Shaping a nanobody against a RelE/ParE family toxin

A surface that mixes positive charges with hydrophobic patches poses a chemical problem: a binder must cover the nonpolar atoms without cutting the charged groups off from water or a polar partner. The target here, a type II toxin-antitoxin system RelE/ParE family toxin from the Terrabacteria group, presents such a surface near its N-terminus. The binder is a nanobody (VHH), numbered sequentially along its chain. Nothing here is measured: every structure and every effect on binding is a computed prediction.

Target sequence: MIVPKSVARDLKKLPRGDIARLFGTLESLASDPRPPGCVKLKTKDLGEYRVRVGSYRILYDIDDGELAVAIIAVKRRAEDTYKK

Starting nanobody: QVQLVESGGGLVQAGGSLRLSCAASGSGFIIDFTGWYRQAPGKQRDFLAVIDSSGGTDYADSVKGRFTISRDNAKNTAYLQMNSLKVEDTAVYYCAALIDSDGYQFYWGQGTQVTVSS

A model of the two together, with the target as the first chain:
Amino acid sequence: MIVPKSVARDLKKLPRGDIARLFGTLESLASDPRPPGCVKLKTKDLGEYRVRVGSYRILYDIDDGELAVAIIAVKRRAEDTYKK
Amino acid sequence: QVQLVESGGGLVQAGGSLRLSCAASGSGFIIDFTGWYRQAPGKQRDFLAVIDSSGGTDYADSVKGRFTISRDNAKNTAYLQMNSLKVEDTAVYYCAALIDSDGYQFYWGQGTQVTVSS
């Protein structure tokens, strides 16, 4: 699985255990893009879907036609809530 | 380009031990970390352990004290020593690596079955 350069750059700043847990979820999304606990967002300005992983959330789009997932961002939950 | 191949899975009685190996092959890459995961039928793939390029490790609470991740940098191989195995450890075990080559990419192995019988 390939992630955008901007997402990869942000991931490099995280502890290795957090990266590993996030990547486990990212790979699961490739095979099951609508897992239990995913949330469809009302607007698409930050992505169509969100899934929570510990203190992070993954924002992504689903392409059902290509059976593919496009990762948009990985964000720390508390920080994003305050800054929106 | 990069291949991860797991080995060492099989059938073992509860209380027993297994050592899994994850060999990385290919050229022109740097492995940032290697992790072990497992997936039981009908469940999500679970994180177990990770080791980074400096030897730092982290473990899921469910396996702390029983599983040990290690690495042989000369062979580009990571290991998962699994002790005190329980029936609930039955799953397909996957290794994965975060590799910096032309951007960061996360590669998975094909998986190796571990079956723990009572």

In the starting model, binder F33, Y37, F47 and V50 surround target A20, while L98 and F106 meet target F23. Binder D52 lies against target R16, and D58 and D100 form salt bridges with target R21 and K12, respectively. Binder Y104 rests on target A8 and K12, and W108 hydrogen-bonds to target E27. Each trial mutates the best design so far and is compared with it.

Trial 1. F33G, V50A, L98I and Y104K are tested together. Predicted verdict: a large loss. The original side chains span all three CDRs and cover target A8, K12, R16, I19, A20 and F23, whereas the variant has no reliable placement. Removing two rings and shrinking a valine probably strips away useful packing, but no single mutation can be blamed. The starting design stays.

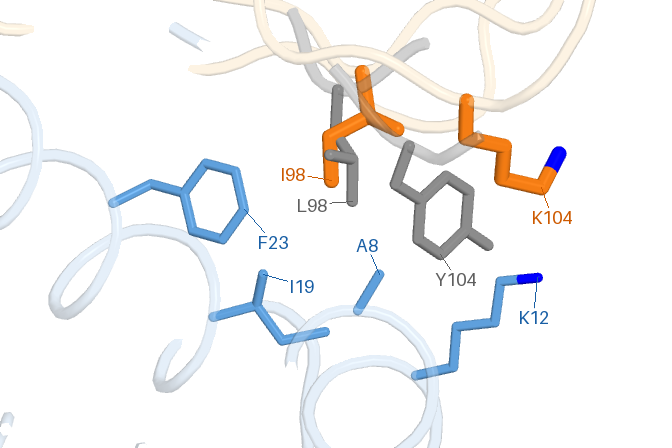
Y104K and L98I overlaid on the earlier pose near target A8, K12, I19 and F23, with old side chains gray, new ones orange and target residues blue. Dashes in these pictures mark polar contacts in a single prediction; only those that persist from model to model count as bonds in the text.

Trial 2. In the D52I variant, the predicted interaction with the target is weakened. The CDR2 aspartate lies against target R16, and with isoleucine the model cannot settle on a binding arrangement. A negative charge beside that arginine may be worth more than added hydrophobic surface, so D52 remains.

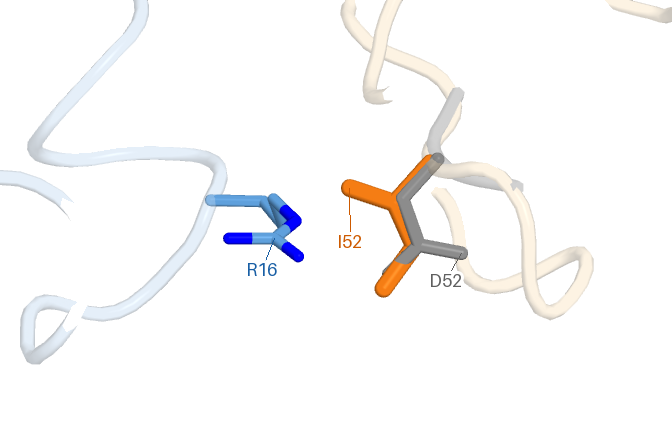
D52I overlaid on the earlier pose, beside target R16.

Trial 3. Following V50N, the binder is expected to bind much less tightly. This CDR2 valine touches target R16 and A20, while the asparagine variant's position is uncertain. An amide is close to valine in size, but the methyl group of target A20 offers it no hydrogen bond, which may make it costly to bury. V50 is kept.

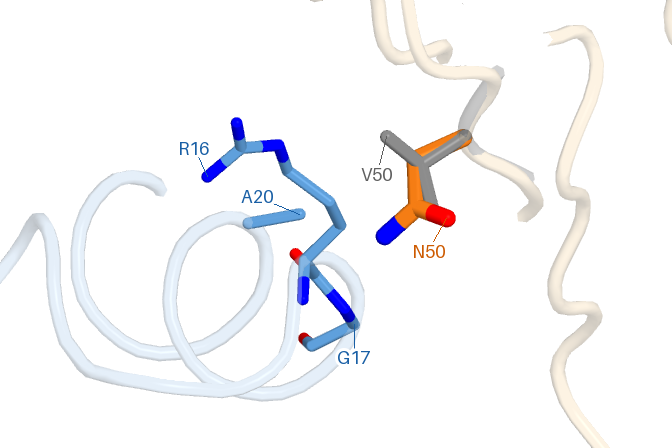
V50N overlaid on the earlier pose, with target R16, G17 and A20.

Trial 4. In this binder, Y104E reduces predicted binding. The CDR3 tyrosine lies across target A8 and K12. Glutamate could in principle pair with that lysine, but no dependable complex emerges. The ring's broad surface seems more useful here than an opposite charge, and Y104 stays.

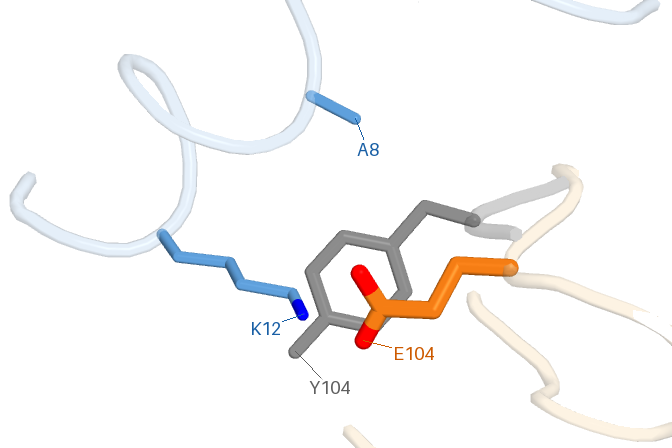
Y104E overlaid on the earlier pose, near target A8 and K12.

Trial 5. With D52N, the binder likely ranks below the best design so far. Asparagine keeps nearly the shape of the aspartate beside target R16 but removes its charge, and the docking becomes uncertain. Together with D52I, this suggests that the charge itself matters. The mutation is dropped.

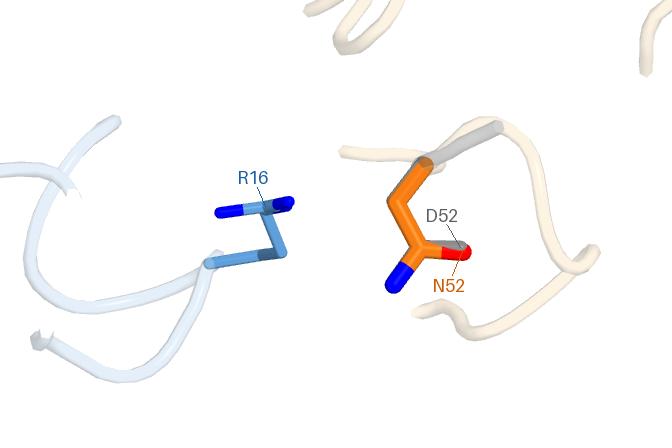
D52N overlaid on the earlier pose, next to target R16.

Trial 6. D100Y is tested alone. Predicted verdict: a gain. The CDR3 aspartate gives up its salt bridge with target K12, and the tyrosine makes no consistent target contact, so its own contacts do not explain the result. In the new model, binder D32 pairs with that lysine and Y104 forms a backbone hydrogen bond with target V3, hinting at an indirect effect on how the loops sit. D100Y is carried forward.

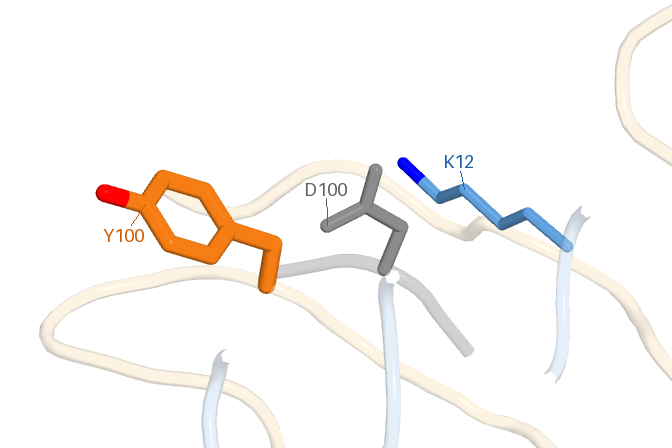
D100Y, shown with target K12.

Trial 7. In the variant combining D32N, D58L, L98V and Y104R, the predicted interaction is greatly weakened. Beforehand, binder D32 and D58 pair with target K12 and R21, while L98 and Y104 both touch target V3. Afterward, no trustworthy arrangement is found. Losing two acids and adding an arginine plausibly suits this basic surface poorly, though lost packing could matter as much. None of these mutations is kept.

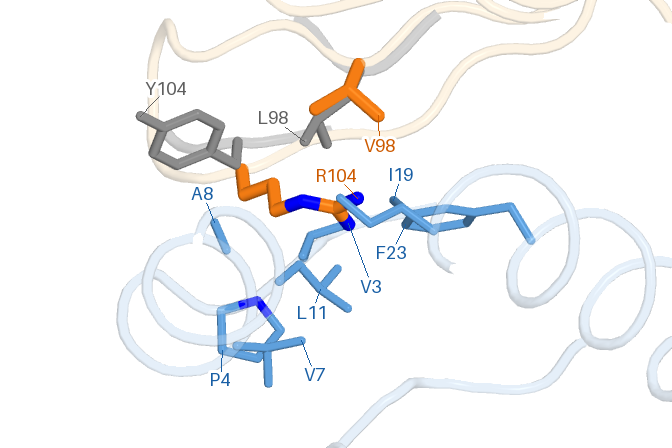
Y104R and L98V overlaid on the earlier pose, among target V3, P4, V7, A8, L11, I19 and F23.

Trial 8. Following F106L, the binder is predicted to bind more tightly. The CDR3 leucine keeps the phenylalanine's backbone hydrogen bond with target M1 and its contact with target F23, and also reaches target L26. A smaller, branched side chain may nestle better into this hydrophobic patch. Elsewhere, binder D32 gains packing against target K12, Q105 touches target M1, and the T57 backbone hydrogen-bonds to target R16, while binder R45 leaves target E27. F106L joins D100Y.

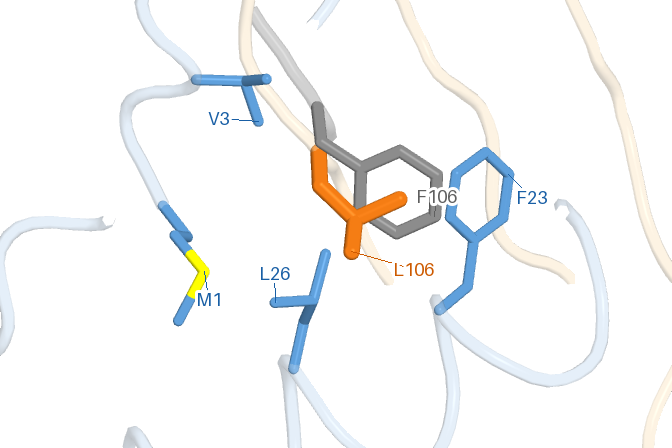
F106L, with target M1, V3, F23 and L26.

Trial 9. In this binder, the combination of D32P, D52E, G56R and L98D sharply reduces predicted binding. By now binder D32 and D52 form salt bridges with target K12 and R16, G56 grazes that arginine, and L98 sits against target V3 and F23. The variant cannot be placed reliably. An acid in a hydrophobic patch, an arginine facing another and a backbone-restricting proline are all plausible causes that this trial cannot separate. The set is discarded.

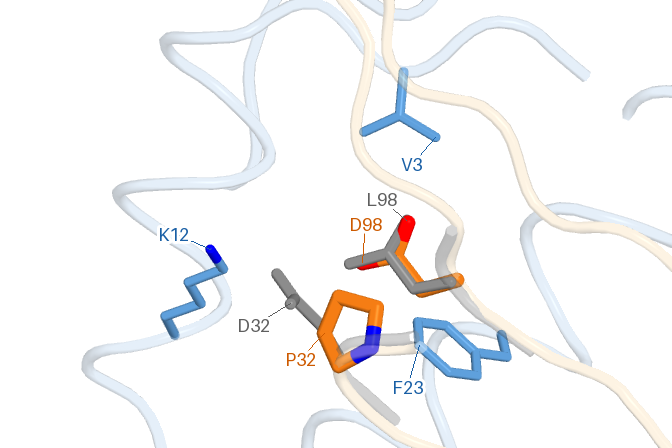
L98D and D32P overlaid on the earlier pose, near target V3, K12 and F23.

Trial 10. With F33W, the binder likely ranks far below the best design so far. The CDR1 phenylalanine fits against target K12, I19 and F23, but the tryptophan variant has no well-defined binding mode. Both side chains are aromatic, so the likelier problem is that a fused double ring is too wide for the space. F33 is retained.

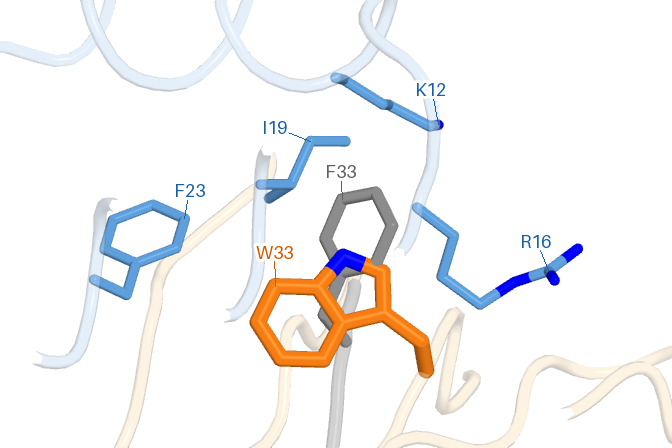
F33W, with target K12, R16, I19 and F23.

Trial 11. D32L, V50A, D58L and L106R are tested together. Predicted verdict: a large loss. The original residues supply a salt bridge with target K12, packing against target R16 and A20, a hydrogen bond to the target G17 backbone, and cover for target F23 and L26. The variant's contacts cannot be assigned. An arginine facing those last two hydrophobic residues looks costly, but its effect is not isolated. The best design so far is unchanged.

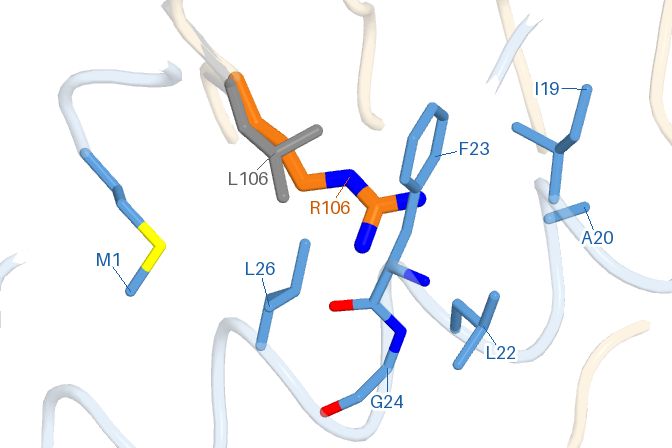
L106R overlaid on the earlier pose, among target M1, I19, A20, L22, F23, G24 and L26.

Trial 12. In the D52Y variant, the predicted interaction is much weaker. The salt bridge with target R16 is no longer possible, and the model finds no convincing alternative fit. Tyrosine can stack against arginine, but here it apparently cannot replace the charge, and its bulk may add crowding. D52 stays.

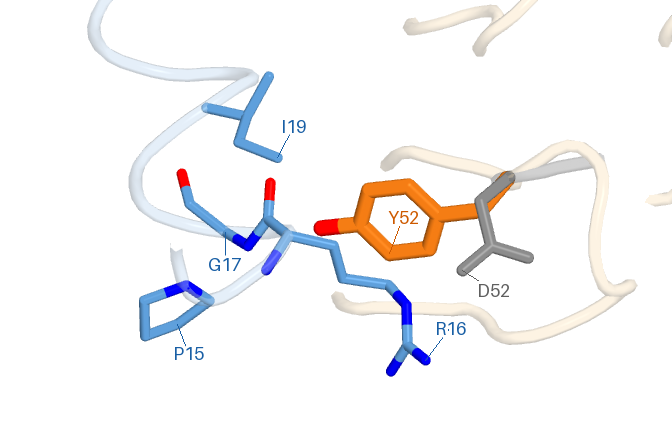
D52Y overlaid on the earlier pose, with target P15, R16, G17 and I19.

Trial 13. Following V50Q, the binder is expected to bind far less tightly. A longer polar side chain replaces the compact valine against target R16 and A20, and the complex becomes poorly defined. Both amides tried here fare badly, which suggests a preference for a small nonpolar group. V50 remains.

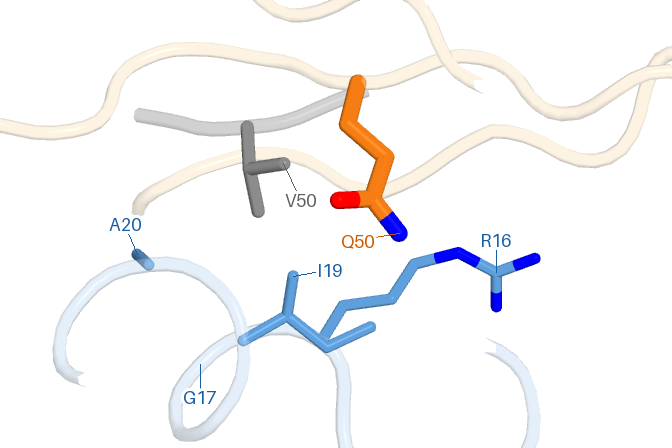
V50Q, with target R16, G17, I19 and A20.

Trial 14. In this binder, D32L, F33Y, T57M and D102G together boost predicted binding. L32 only brushes target K12, giving up the salt bridge. Y33 keeps contact with target I19 and F23 but leaves that lysine. M57 preserves the backbone hydrogen bond to target R16, and position 102 in CDR3 has no lasting target contact before or after. Binder D58 also loses its hydrogen bond to target G17, and Q105 its contact with target M1. These changes do not explain the gain, and no one mutation earns the credit. All four are carried forward.

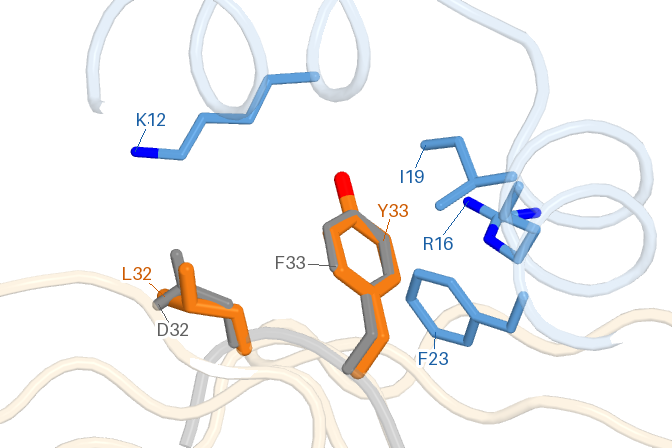
F33Y and D32L, with target K12, R16, I19 and F23.

Trial 15. With D52K, the binder likely ranks well below the best design so far. The mutation replaces the acidic partner of target R16 with a positive charge, and no credible placement results. Repulsion probably compounds the lost attraction, consistent with every neutral replacement here also faring worse. D52 is kept.

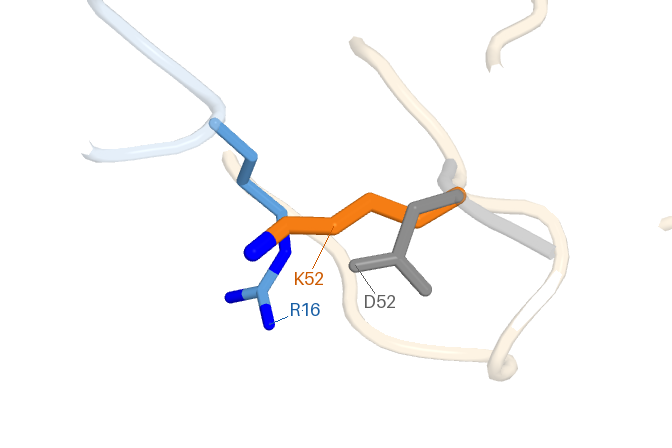
D52K overlaid on the earlier pose, beside target R16.

Trial 16. M57Q is tested alone. Predicted verdict: about neutral. Glutamine makes the same hydrogen bond to target R16 as methionine and threonine before it. Because that bond uses the binder's backbone, this CDR2 side chain probably has some freedom to vary. With no clear advantage from the change, M57 stays.

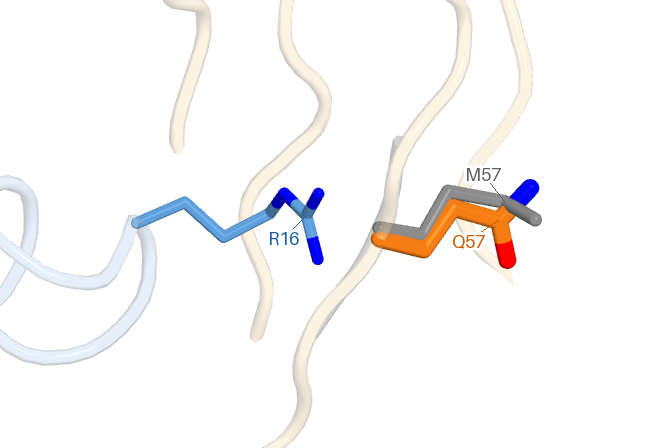
M57Q, shown with target R16.

The best design overall comes from trial 14 and carries D32L, F33Y, T57M, D100Y, D102G and F106L. It is predicted to bind far better than the starting nanobody, although its modelled interface is only moderately certain.

Final sequence: QVQLVESGGGLVQAGGSLRLSCAASGSGFIILYTGWYRQAPGKQRDFLAVIDSSGGMDYADSVKGRFTISRDNAKNTAYLQMNSLKVEDTAVYYCAALIYSGGYQLYWGQGTQVTVSS

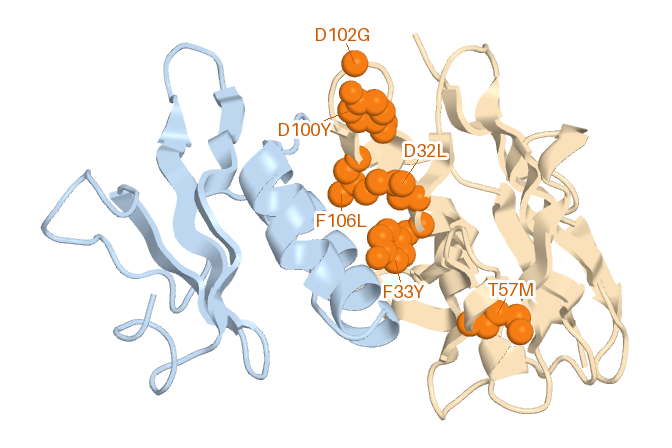
The whole final complex, with the target pale blue, the binder pale orange and side chains that differ from the start as orange spheres.

For this target, the predictions favor closely fitted hydrophobic cover. Binder position 33 suits a single aromatic ring against target I19 and F23, position 50 a compact nonpolar side chain at target A20, and position 106 leucine against target F23 and L26. Binder L98 and the framework aromatics Y37, F47 and W108 complete this surface, though none is tested alone. Tyrosine at binder position 104 covers target V3, K5, A8 and K12, and the backbones of 104 and 106 hydrogen-bond to the target's N-terminal strand.

The charge most clearly favored is binder D52, opposite target R16. Salt bridges with target K12 appear dispensable, since the design improves in the models as those from D100 and D32 are given up. The predictions argue against neutral or positive residues at binder position 52, amides at 50, tryptophan at 33 and glutamate at 104.